# Tuning a minibinder against a bS18 acetyltransferase

The target is [ribosomal protein bS18]-alanine N-acetyltransferase from Actinomycetota, or possibly one domain of it. The site spans several strands and their neighboring loops and helices, with a mix of aromatic, aliphatic and charged side chains.

Target sequence: MIKNISVCNLKMAKELEEIENEIFTTAWPSETIKQKINNKEFKYWVYKKNDKLVAYLGVQFINDFIEILGIGVIKEYRKNGIAGELMNELLDFFNKSSYLKIILEVRESNDTAKNLYTKLGFNKISKRKNYYKNEDADIYLKEKVYV

The binder is a 70-residue minibinder whose starting placement on the target is uncertain.

Starting sequence: MSDRVEILQAEPPRAFGGGQPTIKFVVRFRGRKFLIRLPYAEVRNMSEEQRKERLKRAILEGDIAVFELR

Computed backbone of the complex, before any changes:
């Protein structure tokens, strides 16, 4: 069900671009996604059902931080715990790594996502005014415990 | 100690997750490194010196979207 993408060919990169465009109407170009995954700058987890990509979690690595680039589930598969499963994969990776912090931004109105992040030990630390069209973003941070 | 911001890295502006485009900066200021993400609309018409002043202000005013790097 969940796959970690460690080596990316162009077909896979196009699938990632397509699902991100479907969910958010913006995406990195597929050639950029391919290059950054293969250079270990990006990391993606994907959720497939019947060979269809239905959800993803993409991150970028910056020094001691993991920044969530995006997490999304296509509409018909929402409310099935898939986003939580993807986040658990990231947290397992994070806990085994030397990274110290995870940051993300989320629409201030997205209570479902914010409740999930709070349950996973993220804390709201900031707000970015008008980051989304007509809406602020809340910034969440998870720090590694006792480093 | 220099009172100027040094921009070590700036990524091209990108919108991600349905948000407005931002530029991510890695900067050095007074021997410390910071990760700062600013809205592209705010800085797109700024010169490099204006951007450095904007980044300096973010650090000194304690903007909570500024993260010190290790």
């Amino acid at each position: 069900m969940i796959k970690n993408i460690s080596v990316c060919n162009l077909k896979m990169a196009k699938e990632l671009e397509e699902i991100e465009n479907e969910i958010f109407t913006t995406a990195w170009p597929s050639e950029t996604i391919k290059q950054k995954i293969n250079n270990k700058e990006f990391k993606y987890w994907v959720y497939k059902k019947n060979d269809k990509l239905v959800a993803y979690l993409g991150v970028q690595f910056i020094n001691d931080f993991i920044e969530i680039l995006g997490i999304g589930v296509i509409k018909e598969y929402r409310k099935n715990g898939i986003a939580g499963e993807l986040m658990n994969e990231l947290l397992d990776f994070f806990n085994k790594s030397s990274y110290l912090k995870i940051i993300l931004e989320v629409r201030e109105s997205n209570d479902t996502a914010k409740n999930l992040y709070t349950k996973l030990g993220f804390n709201k630390i900031s707000k970015r005014k008008n980051y989304y069209k007509n809406e602020d973003a809340d910034i969440y941070l998870k720090e590694k415990v006792y480093v | 100690m220099s009172d100027r911001v040094e921009i070590l890295q700036a990524e091209p502006p990108r919108a991600f997750g349905g948000g407005q485009p931002t530029i991510k900066f890695v900067v050095r200021f007074r021997g410390r490194k910071f990760l700062i993400r600013l809205p592209y609309a705010e800085v797109r018409n700024m010169s490099e010196e204006q951007r450095k002043e904007r980044l300096k202000r973010a650090i000194l005013e304690g903007d909570i979207a500024v993260f010190e790097l290790r």

All structures and outcomes here are computed predictions, not measurements. Each variant adds one mutation to the template, meaning the best design so far, and is compared with it. Mutations always refer to the binder.

1. E68N replaces an acidic loop residue, whose partners are uncertain, with a neutral amide. Does the variant gain or lose affinity? Result: it loses predicted affinity. Neither design sits reliably on the target, so no contact can explain the loss.

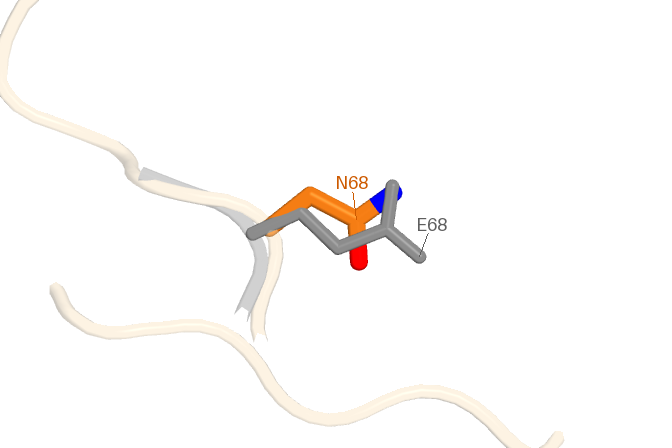
E68N, with the old binder overlaid on the new pose and no target residue near enough to draw; close-ups show the old side chain in gray, the new in orange and target residues in blue. Dashes in these pictures mark polar contacts in a single prediction; the text counts only contacts that most of the models share.

2. L69N makes a hydrophobic loop residue polar, again with no dependable contacts to start from. Is that good or bad for binding? Result: bad, according to the prediction. The placement stays unresolved, and the template keeps its leucine.

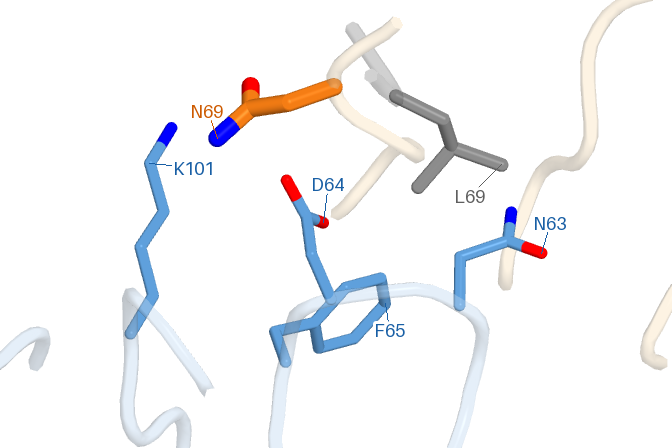
L69N beside target N63, D64, F65 and K101.

3. L69A trims the same leucine to a methyl group. Does this compromise binding? Result: no, it is predicted to roughly match the template. The leucine's bulk seems dispensable at this stage, though there is no trustworthy pose to show why.

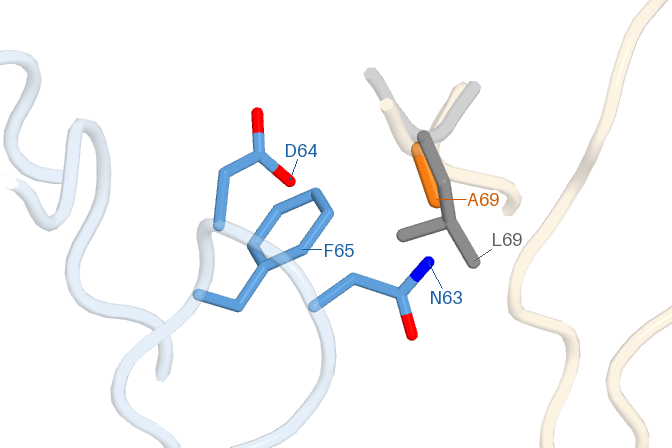
L69A with target N63, D64 and F65.

4. R14P puts proline in place of a loop arginine with no established partner. Is the target held more firmly? Result: no, it is expected to be held less firmly. Proline may restrict this loop unfavorably, but the structure is too uncertain to tell.

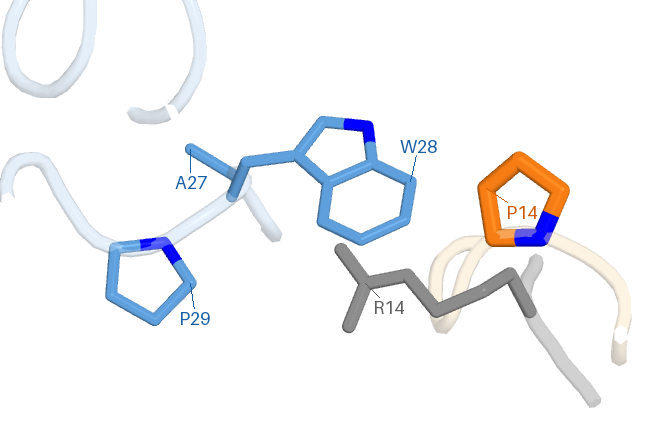
R14P near target A27, W28 and P29.

5. E68G removes the loop glutamate's side chain altogether. Keep or toss? Result: either, as computed binding is about the same, and the template stays. The pose is still unsettled, but tolerance of glycine suggests that lost charge alone does not explain E68N.

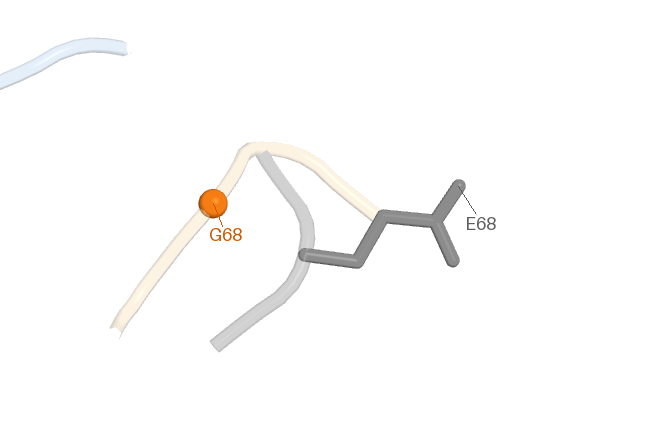
E68G, with no target residue close enough to show.

6. L69V swaps the loop leucine for a shorter, branched hydrophobe. Does it raise binding? Result: it doesn't; predicted binding is flat. Valine and alanine both pass where asparagine does not, hinting at a nonpolar preference, although the contacts remain unknown.

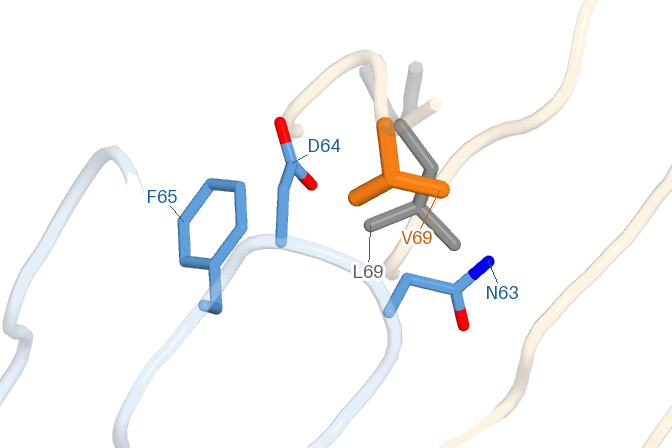
L69V alongside target N63, D64 and F65.

7. T22V exchanges a hydroxyl for a methyl on the binder's second strand, where no contacts can yet be assigned. Does affinity rise or fall? Result: neither, in the prediction. The binder still has no settled position, and the starting design remains the template.

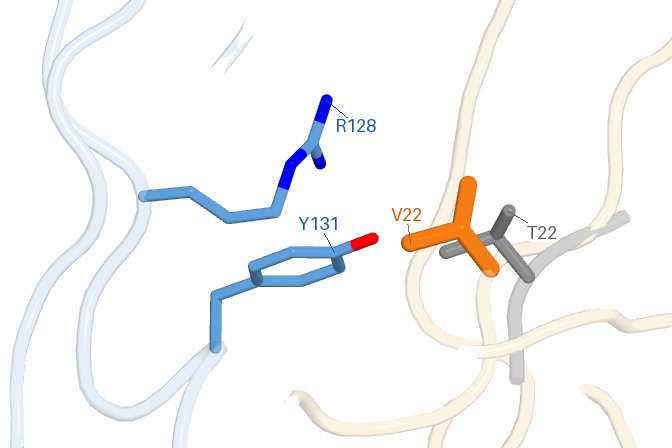
T22V with target R128 and Y131.

8. A65P puts proline in the binder's C-terminal loop, replacing an alanine with no reliable contacts. Good or bad for binding? Result: good, with a large predicted gain. The binder now has a credible pose, with P65 resting against target I139. Proline limits backbone motion and offers a nonpolar ring, so it may both shape the loop and fit this surface. This variant becomes the template.

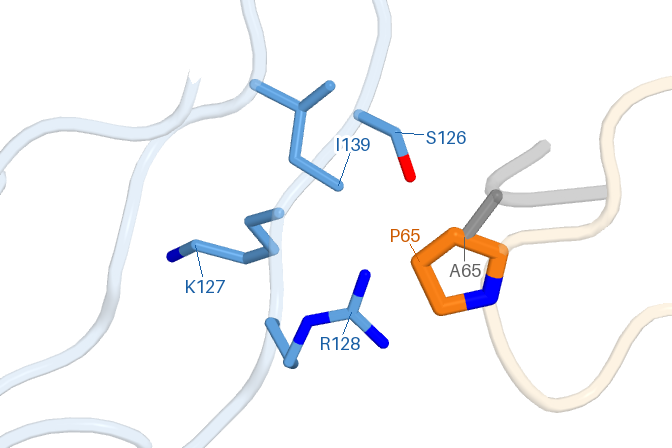
A65P beside target S126, K127, R128 and I139.

9. K24Y replaces a second-strand lysine that hydrogen-bonds to target Q60, lies against I62 and forms a salt bridge with E67. Does it compromise binding? Result: yes, modelled binding weakens. Tyrosine keeps only the I62 contact. Binder E11 trades its bond to target Q60 for a salt bridge with K36, and binder A15 loses its packing against target T26. Losing the lysine's charge pairing and hydrogen bond is the likely cost.

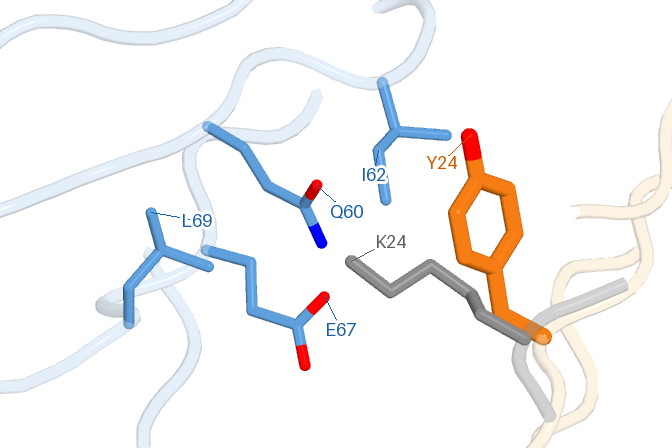
K24Y among target Q60, I62, E67 and L69.

10. Q20I changes a loop glutamine that hydrogen-bonds to the backbone of target N130 and meets Y131 through both packing and a backbone-to-backbone bond. Is the grip any firmer? Result: no, it is predicted to be about as firm. Isoleucine preserves both Y131 interactions, which may be what matters here. The N130 bond and a backbone hydrogen bond between binder R37 and target R128 disappear without evident cost.

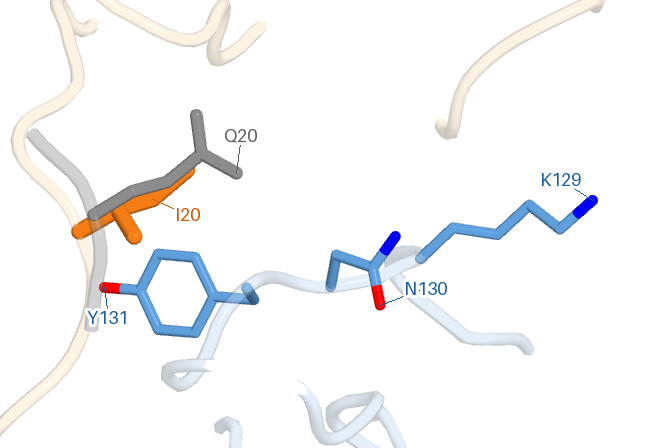
Q20I with target K129, N130 and Y131.

11. F16E puts an acid in place of a loop phenylalanine that touches target W28 and L69 and makes a backbone hydrogen bond to Y131. Keep or toss? Result: either; expected binding hardly moves, and the template stays. Glutamate retains the W28 and Y131 contacts but leaves target L69 and sits near the like-charged E67. A new hydrogen bond from binder R37 to target Y131 may offset those drawbacks.

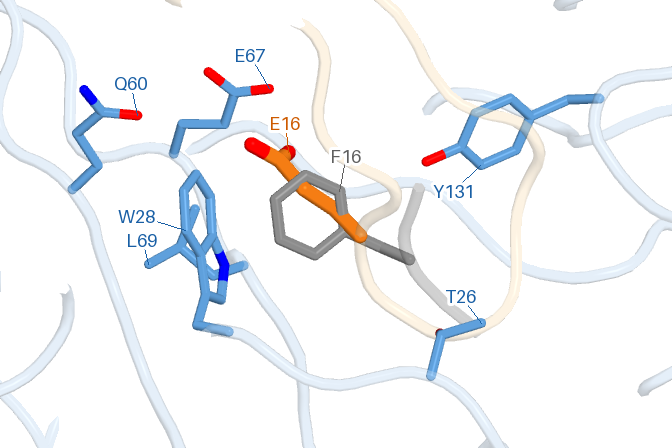
F16E amid target T26, W28, Q60, E67, L69 and Y131.

12. T22Q lengthens a strand residue that, in this template, leans on target Y131. Does it raise binding? Result: it doesn't; computed binding is level. Glutamine leans on the same ring, while binder R37 loses its backbone hydrogen bond with target R128. The contact at position 22 apparently does not require threonine.

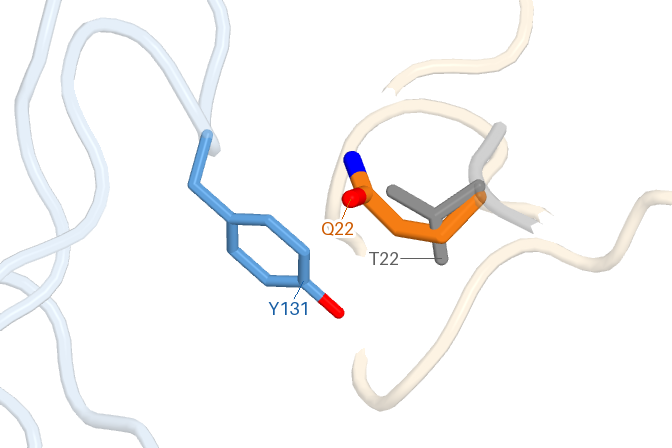
T22Q next to target Y131.

13. F67L shrinks a loop phenylalanine nestled against target F65, I103, I125 and I139. Is affinity gained or lost? Result: predicted affinity is lost. Leucine reaches only F65 and I103, and binder A15 no longer packs against target T26. This broad hydrophobic patch probably needs the larger ring to span it.

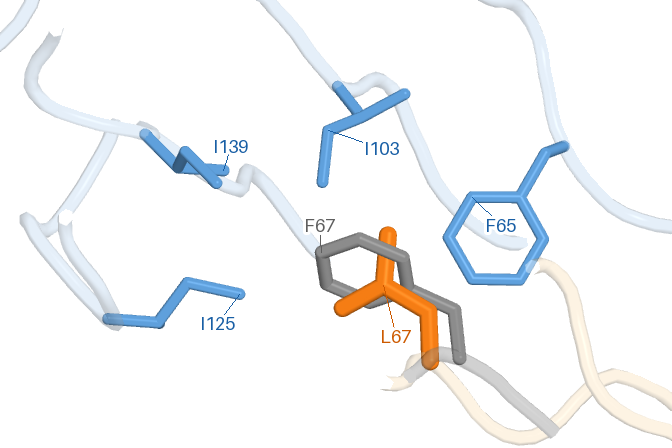
F67L against target F65, I103, I125 and I139.

14. F16M offers a flexible hydrophobe in place of the ring that contacts target W28 and L69. Good or bad for binding? Result: neither, as modelled. Methionine gives up W28 but keeps target L69 and the backbone bond to Y131. Together with F16E, this suggests that partial packing can suffice while the backbone bond holds.

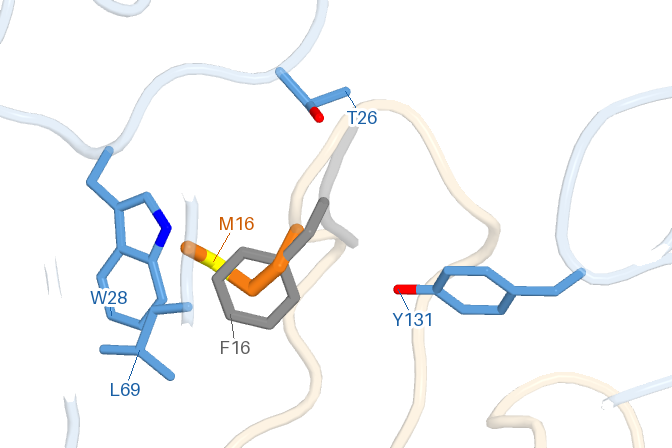
F16M with target T26, W28, L69 and Y131.

15. L69Y enlarges the binder's loop leucine, which now lies against target N63 and F65. Does it compromise binding? Result: yes, the predicted loss is large. Tyrosine touches the same residues, but neighboring binder R70 loses its backbone hydrogen bonds with target N63 and D64, and binder E11 loses its bond to target Q60. The bulky ring plausibly pushes the binder's tail out of position.

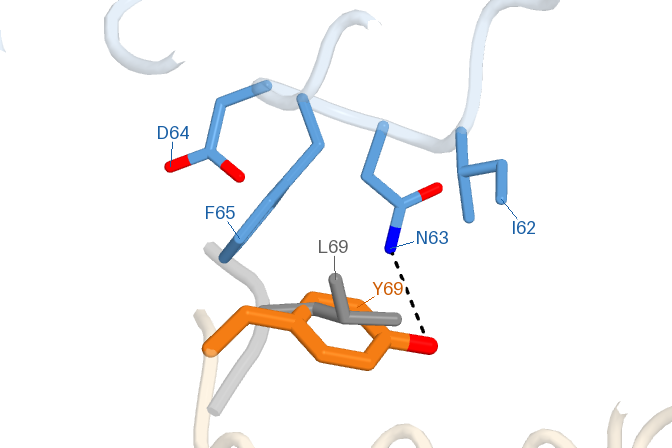
L69Y beside target I62, N63, D64 and F65.

16. R14H replaces a loop arginine that rests on target W28. Is the target bound more firmly? Result: yes, more firmly in the prediction. Histidine contacts both A27 and W28 and adds a hydrogen bond to W28. Its compact polar ring seems to suit this target loop better than a long, flexible side chain. R14H joins A65P in the template.

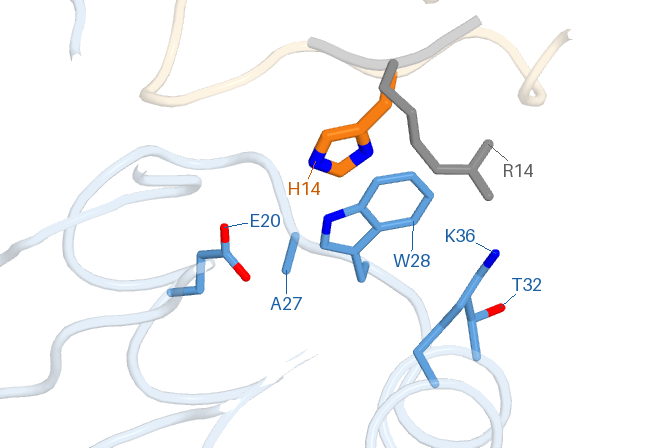
R14H near target E20, A27, W28, T32 and K36.

17. R37E reverses the charge of a third-strand arginine that forms salt bridges with target E67 and E105. That arginine also packs against target R128, despite their like charges, and shares a backbone hydrogen bond with it. Keep or toss? Result: toss; predicted binding worsens. Glutamate pairs with R128 but faces both acids, probably a poor trade. Binder A15 also loses its contacts with target T26, and binder F16 its backbone bond to target Y131.

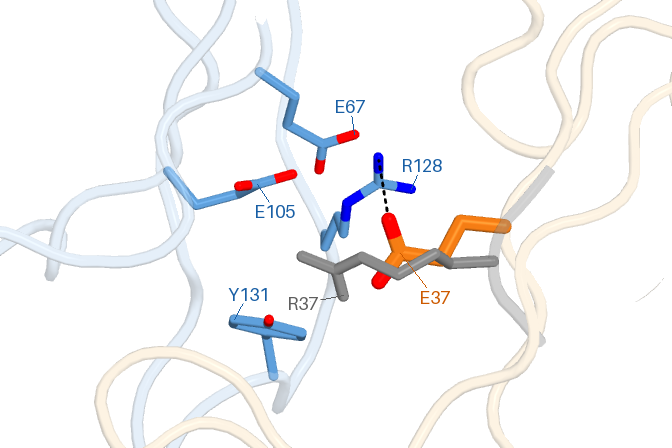
R37E among target E67, E105, R128 and Y131.

18. P65A restores alanine where the template's proline packs against target R128 and I139. Does it raise binding? Result: it doesn't; it sharply lowers computed binding. Alanine only grazes target S126 and I139, and binder F67 loses contact with I139 too. This supports the idea that proline both supplies packing and positions the nearby phenylalanine.

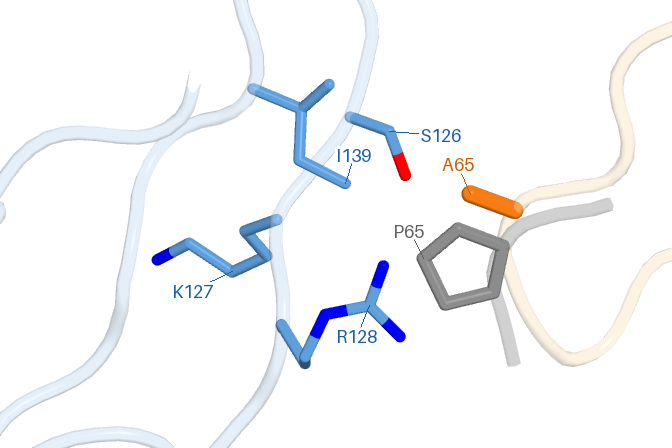
P65A with target S126, K127, R128 and I139.

19. F16Y adds a hydroxyl to the ring lying against target W28 and L69. Does the variant gain or lose affinity? Result: it gains predicted affinity and becomes the template. Tyrosine keeps both contacts and the backbone bond to Y131. Elsewhere, binder E11 gains a salt bridge with target K36, while binder K24 slips off target I62. The hydroxyl has no evident partner, so the local contacts do not explain the gain.

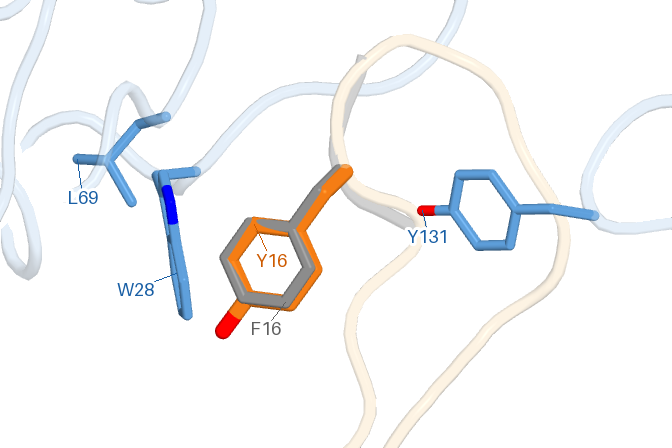
F16Y beside target W28, L69 and Y131.

The best design overall is R14H/F16Y/A65P. It ranks far above the start in predicted binding, and its interface is modelled with confidence.

Final sequence: MSDRVEILQAEPPHAYGGGQPTIKFVVRFRGRKFLIRLPYAEVRNMSEEQRKERLKRAILEGDIPVFELR

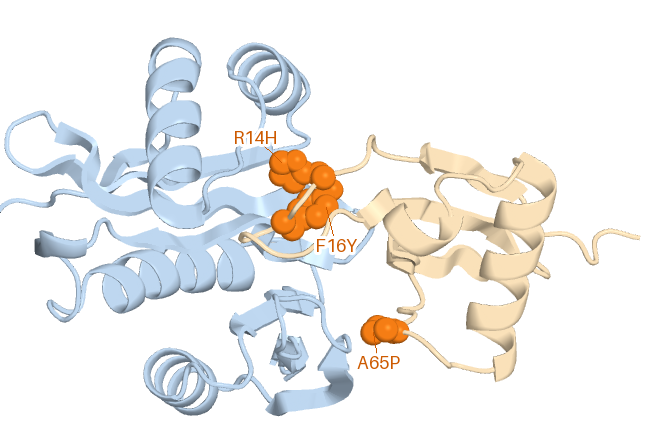
The final complex, with the target in pale blue, the binder in pale orange and the side chains that differ from the start as orange spheres.

What does this target want from a binder? The predictions favor, above all, a C-terminal loop that fits its hydrophobic strands. Proline at binder position 65 meets target R128 and I139, while phenylalanine at 67 covers target F65, I103, I125 and I139. A modest nonpolar residue such as leucine at 69 appears to leave binder R70 free to make backbone bonds with target N63 and D64.

On the binder's strands, the predictions favor positive charge facing the target's acids: in the final design, K24 pairs with target E67 and R37 with target E105. Around target W28 they favor rings, with histidine at binder position 14 and tyrosine at 16, although 16 also accepts glutamate or methionine about as well as phenylalanine. Binder positions 20 and 22 tolerate the replacements tried, and both touch target Y131.

The changes to avoid, on these predictions, are returning binder position 65 to alanine, shrinking 67 to leucine, crowding 69 with tyrosine, and replacing the positive residues with tyrosine at 24 or glutamate at 37. Proline at 14 and asparagine at 68 or 69 are also disfavored, though that evidence comes from designs with uncertain poses.